The target is 2-amino-4-hydroxy-6-hydroxymethyldihydropteridine diphosphokinase from Cyanobacteriota.

Target sequence: MNKIQCAIALGSNLGNSLNILEKTIQIFNQLSEVHLKSYSHWYKNIPFGPPQPNYLNGCAILETYLVPDKLLETLLKIERQWGRVHQERWGPRTLDLDLLLYGDLILKTDTLQIPHPRMIQRGFVLIPLAEISPDWVHPLSKKKIVQLLDEVDCSGVSLYQPN

Starting nanobody, numbered sequentially along the chain: QVQLQESGGGLVQPGGSLRLSCAASGSIFNILRNGWYRQAPGKQRELVAAIMSGGNIYYADSVKGRFTISRDNAKNTVYLQMNSLKPEDTAVYYCTAIPLEEIRLYWGQGTQVTVSS

Every structure and binding outcome described here is computed rather than measured.

## Mutant 1: Arg33Gly

Arg33Gly brings a large decline in predicted affinity from the starting design. Arg33, in the binder's CDR1, forms a salt bridge with target Asp150 and lies against Val146 on the same helix. Glycine offers neither charge nor side chain, which probably explains why the model finds no reliable binding pose. The start remains the current lead.

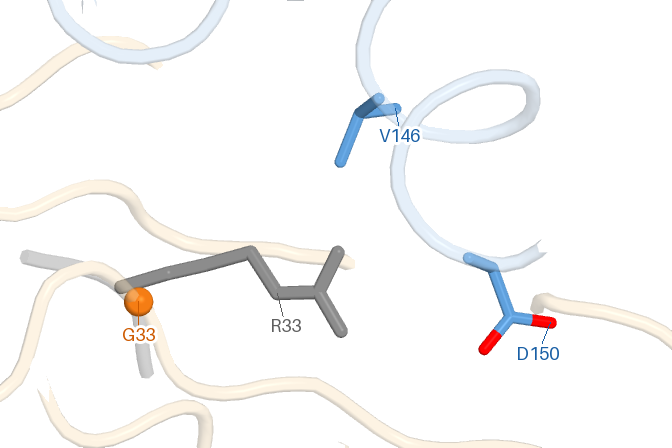
Arg33Gly near Val146 and Asp150, with the old side chain in gray, the new residue in orange and target residues in blue. These views use one predicted model apiece and draw its polar contacts as dashes; some don't hold up in repeat predictions, and the text doesn't count them.

## Mutant 2: Arg33Ile, Tyr58Ile, Leu100Met

Together, Arg33Ile, Tyr58Ile and Leu100Met seem to diminish modelled affinity sharply. In the current lead, Tyr58 of CDR2 rests against target Lys144 and Val146. Leu100 of CDR3 touches target Tyr43 and Leu159 and makes a backbone hydrogen bond with the latter. The mutant has no dependable pose. Losing the Arg33 salt bridge could be enough, but the effects cannot be separated.

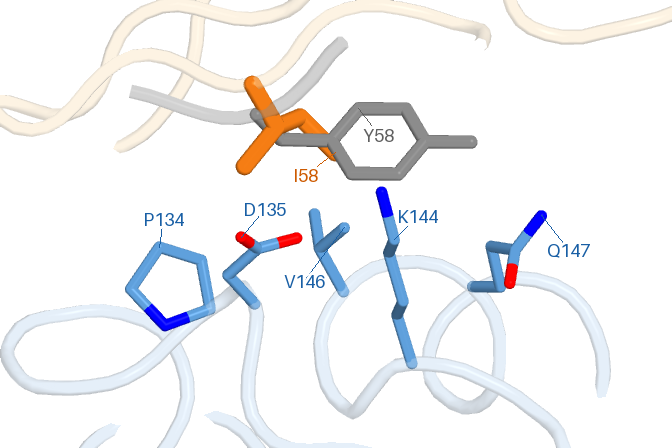
Tyr58Ile with target Pro134, Asp135, Lys144 and Val146.

## Mutant 3: Leu32Ile, Tyr59Lys, Leu100Met

Compared with the current lead, the mutant carrying Leu32Ile, Tyr59Lys and Leu100Met is predicted to bind worse. Leu32 of CDR1 originally contacts target Glu131, while Tyr59 of CDR2 only grazes Lys144. A lysine there might repel Lys144, but with an uncertain pose and Leu100 also replaced, the cause stays open.

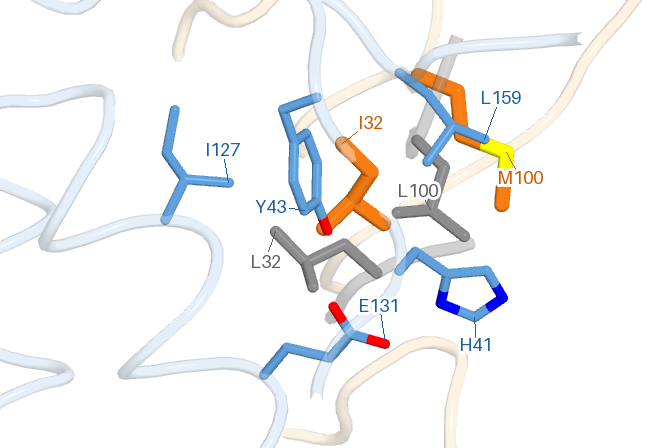
Leu100Met and Leu32Ile with target Tyr43, Ile127, Glu131 and Leu159.

## Mutant 4: Met52Phe, Gly54Asn

For the Met52Phe, Gly54Asn mutant, the computed strength of binding grows. Both positions are in CDR2. Phe52 keeps methionine's contacts with target Ala130, Glu131 and Pro134 and also reaches Val146. Asn54 hydrogen-bonds to the Glu131 backbone, where glycine had no steady contact.

Nearby, binder Asn56 also bonds to that backbone, and Tyr58 meets Pro134. Binder Leu32, Asn56 and Leu100 lose their packing with Glu131, Pro134 and Tyr43, respectively. Either the broad ring or the new hydrogen bonding could drive the gain, and both mutations enter the current lead.

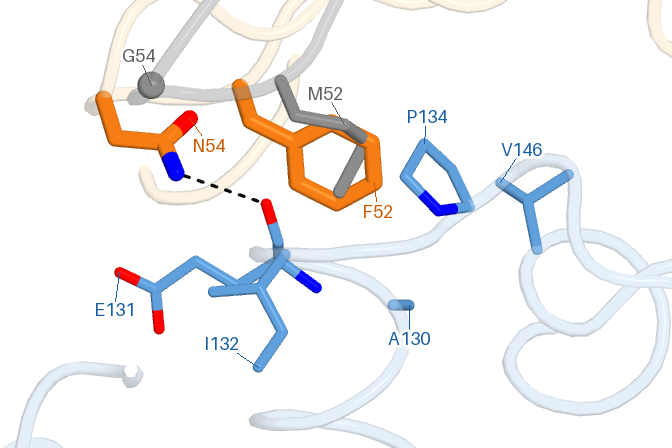
Met52Phe and Gly54Asn with target Ala130, Glu131, Pro134 and Val146.

## Mutant 5: Arg33Met

In the Arg33Met mutant, predicted recognition of the target is far poorer than in the current lead, and no convincing pose emerges. Methionine is long and flexible like arginine, but cannot form the salt bridge to target Asp150. This suggests that the position needs the charged group as well as the reach.

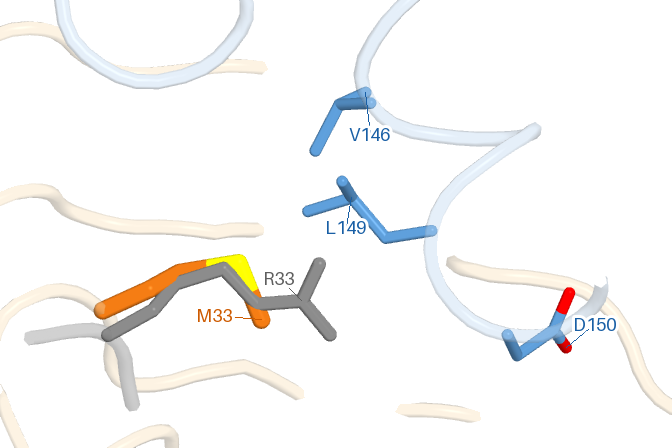
Arg33Met with target Val146, Leu149 and Asp150.

## Mutant 6: Leu100Ile

With Leu100Ile, predicted affinity improves greatly, and this mutant becomes the current lead. Like leucine, Ile100 lies against target Leu159 and bonds to its backbone. Elsewhere, binder Leu32 gains contact with Ile127. These small differences hardly explain so large a gain. One possibility is that β-branched isoleucine favors the extended backbone needed to pair with the target strand.

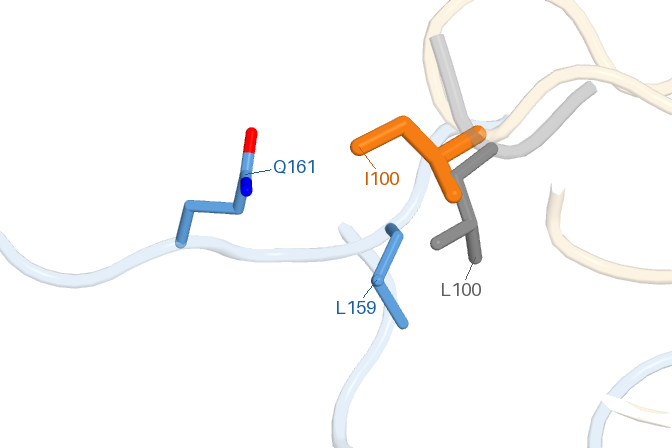
Leu100Ile with target Leu159 and Gln161.

## Mutant 7: Asn54Met, Tyr58Arg, Glu102Asp

Asn54Met, Tyr58Arg and Glu102Asp bring a steep decline in predicted affinity. In the current lead, Asn54 hydrogen-bonds to target Glu131, Tyr58 spans Pro134, Asp135, Lys144 and Val146, and Glu102 of CDR3 just brushes Val157. The mutant's pose is unresolved. Methionine cannot supply the amide's hydrogen bond, and arginine puts positive charge near Lys144, so either may contribute.

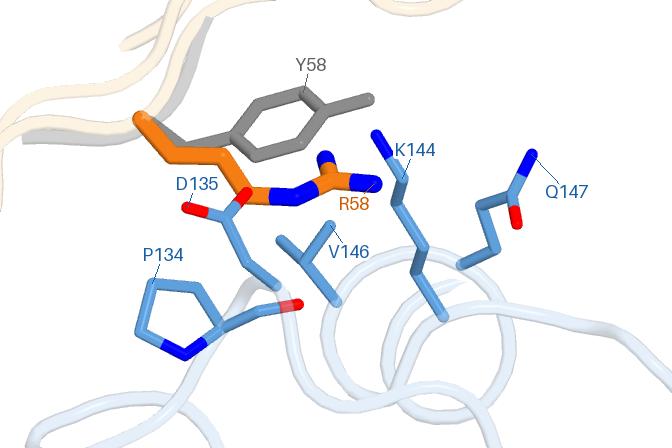
Tyr58Arg, overlaid on the earlier design's pose, with target Pro134, Asp135, Lys144 and Val146.

## Mutant 8: Phe52Tyr

Phe52Tyr seems to diminish computed affinity severely. Phe52 sits against target Ala130 and Glu131, and adding just a hydroxyl leaves the model without a reliable pose. Since methionine and phenylalanine both fit, the likely problem is a polar tip pushed into a snug, largely nonpolar space.

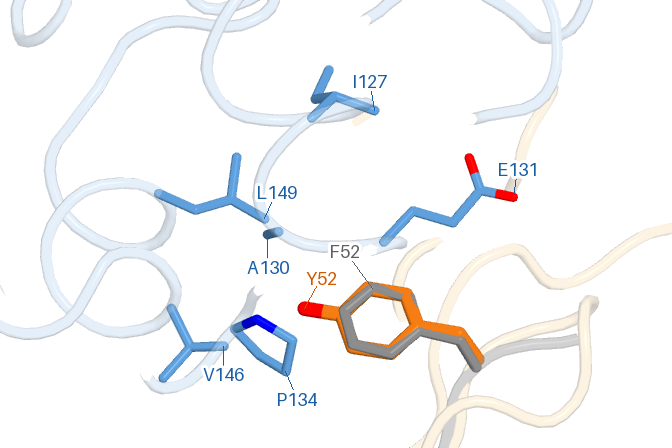
Phe52Tyr with target Ile127, Ala130, Glu131, Val146 and Leu149.

## Mutant 9: Asn56Phe, Ile57Trp

Against the current lead, Asn56Phe with Ile57Trp is predicted to bind far worse. Asn56 hydrogen-bonds to the backbone of target Glu131, whereas its CDR2 neighbor Ile57 has no lasting target contact. No stable placement is found for the mutant. Phenylalanine's ring cannot replace the amide's hydrogen bond, and either bulky newcomer might crowd the loop.

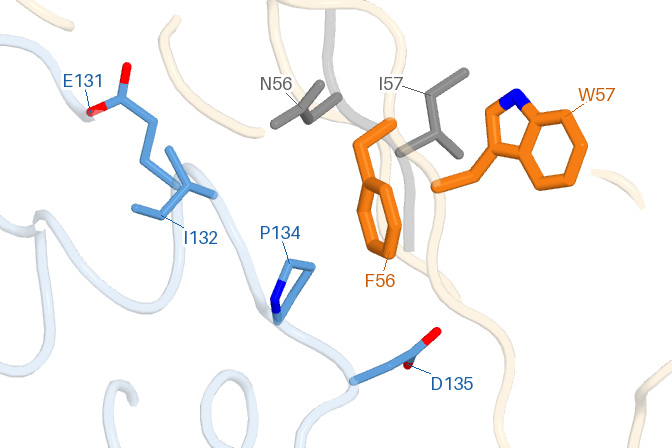
Asn56Phe and Ile57Trp with target Glu131, Ile132, Pro134 and Asp135.

## Mutant 10: Asn56Thr

For the Asn56Thr mutant, the predicted strength of binding grows, making it the current lead. Thr56 keeps the hydrogen bond to the target's Glu131 backbone and adds close packing with Glu131 and Pro134. Threonine carries both a hydroxyl and a methyl, which appears to suit a site where exposed backbone adjoins a proline ring.

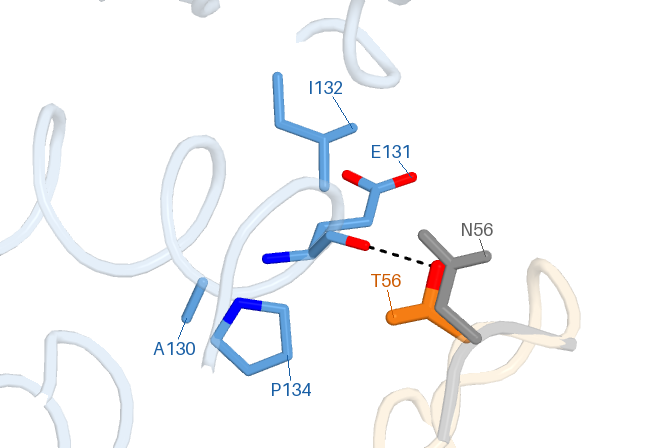
Asn56Thr with target Ala130, Glu131, Ile132 and Pro134.

## Mutant 11: Leu32Phe

In the Leu32Phe mutant, modelled recognition of the target is poorer than in the current lead. Phe32 touches target Tyr43 and Ile127 just as leucine does. Binder Phe52 gains contact with Pro134, but Ile103 of CDR3 loses Val157 and Ser158. The larger ring may be nudging Ile103 off the target strand.

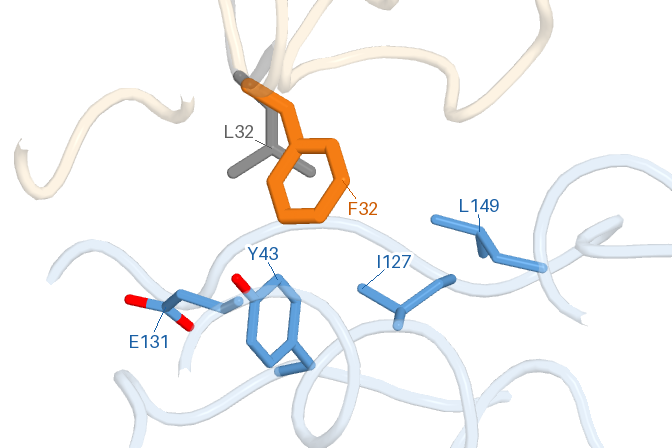
Leu32Phe with target Tyr43, Ile127, Glu131 and Leu149.

## Mutant 12: Leu32Ile, Ile100Leu, Ile103Tyr

With Leu32Ile, Ile100Leu and Ile103Tyr, predicted affinity falls far below that of the current lead. Ile32 keeps target Tyr43 but trades Ile127 for Leu159. Leu100 touches Leu159 and Gln161 but lacks the backbone hydrogen bond. Tyr103 retains Ile127 and Cys154 and reaches Leu149, while giving up Val157 and Ser158.

CDR3 thus appears to loosen its hold on the strand. Reversing Leu100Ile probably costs something, but leucine made the backbone bond in earlier designs, so the other mutations may share responsibility.

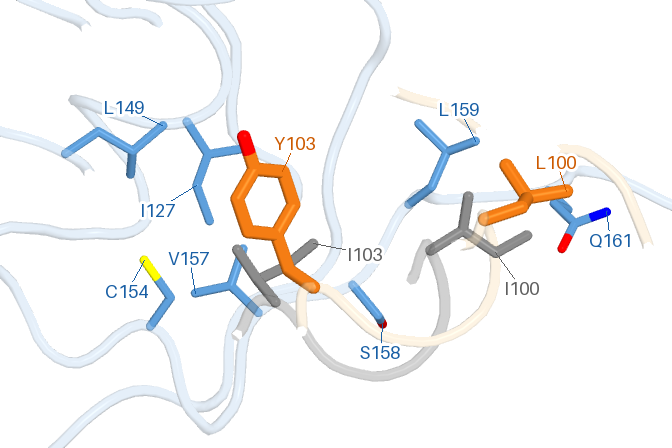
Ile103Tyr and Ile100Leu with target Ile127, Leu149, Cys154, Val157, Ser158 and Leu159.

## Mutant 13: Leu32Phe, Ser53Ile, Ile103Met

Leu32Phe, Ser53Ile and Ile103Met bring an improvement in predicted affinity, and all three enter the current lead. Phe32 adds target Glu131 to its contacts with Tyr43 and Ile127. In CDR2, Ile53 reaches His41 and Glu131, where serine had no steady partner. Met103 exchanges Cys154 for Tyr43 and keeps Ile127, Val157 and Ser158. Binder Phe52 gains Pro134, while Asn54 loses a hydrogen bond to Glu131 and Thr56 loses its packing there.

Leu32Phe was unfavorable alone, so context matters. Flexible methionine may accommodate the ring while staying on the strand, or the new surface buried by Ile53 may outweigh the ring's cost.

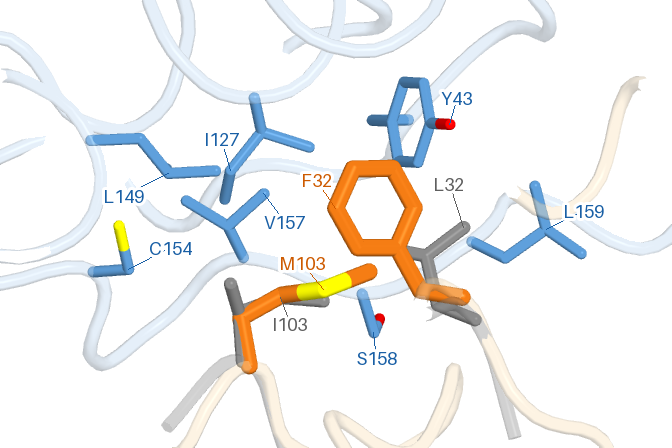
Ile103Met and Leu32Phe with target Tyr43, Ile127, Cys154, Val157 and Ser158.

## Mutant 14: Tyr59Ser

Tyr59Ser seems to leave computed affinity essentially intact. Tyr59 only skims target Asp135 and Lys144, and serine still skims Asp135. The ring apparently contributes little at this edge of the interface. The current lead keeps its tyrosine.

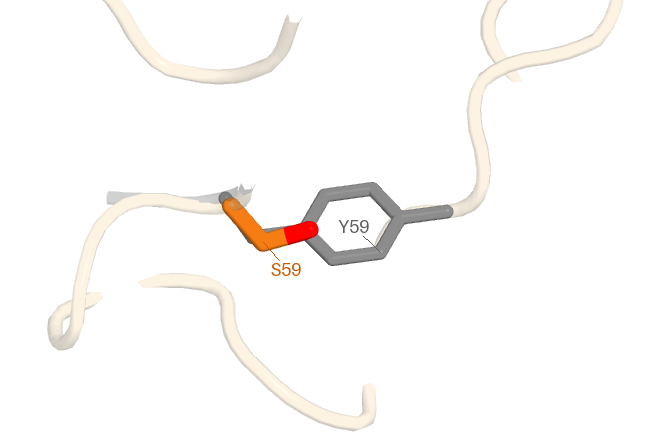
Tyr59Ser, with no target residue close enough to be drawn.

## Mutant 15: Thr56Gly, Tyr58Arg

Relative to the current lead, Thr56Gly with Tyr58Arg is expected to bind much worse, and its pose is uncertain. Glycine removes the side chain that bonds to the target's Glu131 backbone and touches Pro134. Arginine replaces the ring lying across Pro134, Asp135, Lys144 and Val146. Either loss could matter, as neither is tested alone.

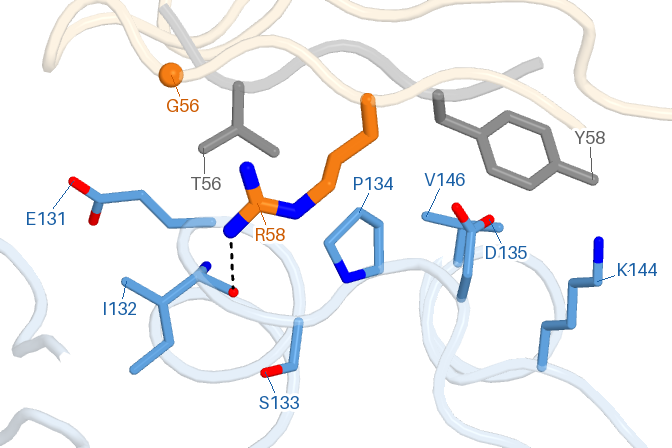
Tyr58Arg and Thr56Gly with target Glu131, Pro134, Asp135, Lys144 and Val146.

## Mutant 16: Arg33Asp, Tyr58Phe

For the Arg33Asp, Tyr58Phe mutant, the predicted strength of binding shrinks drastically, with no trustworthy pose. Aspartate sets a negative charge opposite target Asp150, in place of the salt bridge. Phe58 keeps the ring that covered the patch around Pro134 and loses only the hydroxyl. The charge reversal is the likelier cause, though it is not isolated.

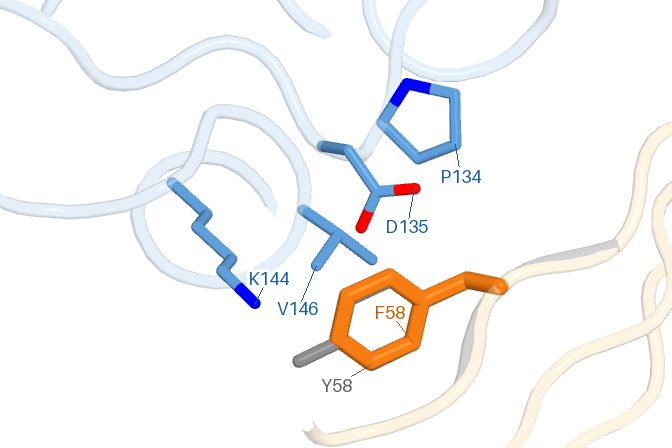
Tyr58Phe, overlaid on the earlier design's pose, with target Pro134, Asp135, Lys144 and Val146.

## The resulting design

The best design overall is mutant 13, which carries Leu32Phe, Met52Phe, Ser53Ile, Gly54Asn, Asn56Thr, Leu100Ile and Ile103Met. It is predicted to bind far better than the start, with a confidently modelled interface.

Final sequence: QVQLQESGGGLVQPGGSLRLSCAASGSIFNIFRNGWYRQAPGKQRELVAAIFINGTIYYADSVKGRFTISRDNAKNTVYLQMNSLKPEDTAVYYCTAIPIEEMRLYWGQGTQVTVSS

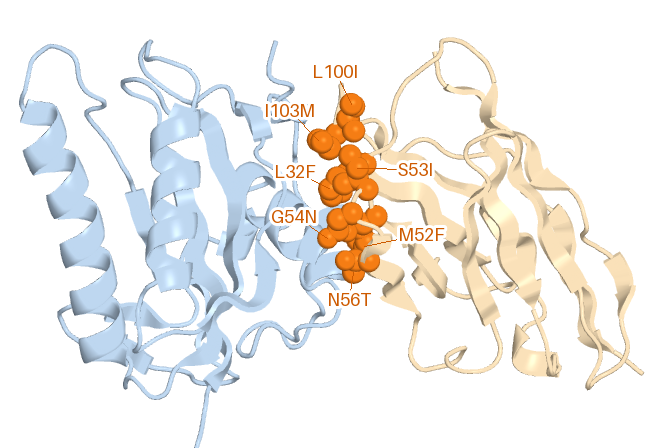
The whole final complex, with the target in pale blue, the binder in pale orange and side chains that differ from the start as orange spheres.

## What the predictions favor

The predictions favor arginine at binder position 33, paired with target Asp150. Every mutant that replaces it fares far worse. Framework residues, never varied here, add further contacts: Tyr37 hydrogen-bonds to Asp150, Leu47 meets Val146, and Asp61 forms a salt bridge with Lys144.

In CDR2, they favor a nonpolar ring at 52 against target Ala130, Glu131 and Pro134, and compact hydrogen-bonding residues near the Glu131 backbone, with asparagine at 54 and threonine at 56. Tyr58 is worth keeping over Pro134 and Val146, although it was only ever replaced alongside other mutations. Position 59 tolerates serine.

In CDR3, they favor isoleucine at 100, paired backbone to backbone with target Leu159, and a hydrophobic residue at 103 that stays against Val157 and Ser158. Around Tyr43, Ile127 and Glu131, binder Phe32, Ile53 and Met103 are favored as a set.

The changes to avoid are a neutral or acidic residue at 33, tyrosine at 52 and phenylalanine at 32 introduced alone. On weaker evidence from combined mutations, the predictions also disfavor glycine or a large ring at 56, arginine at 58 and tyrosine at 103.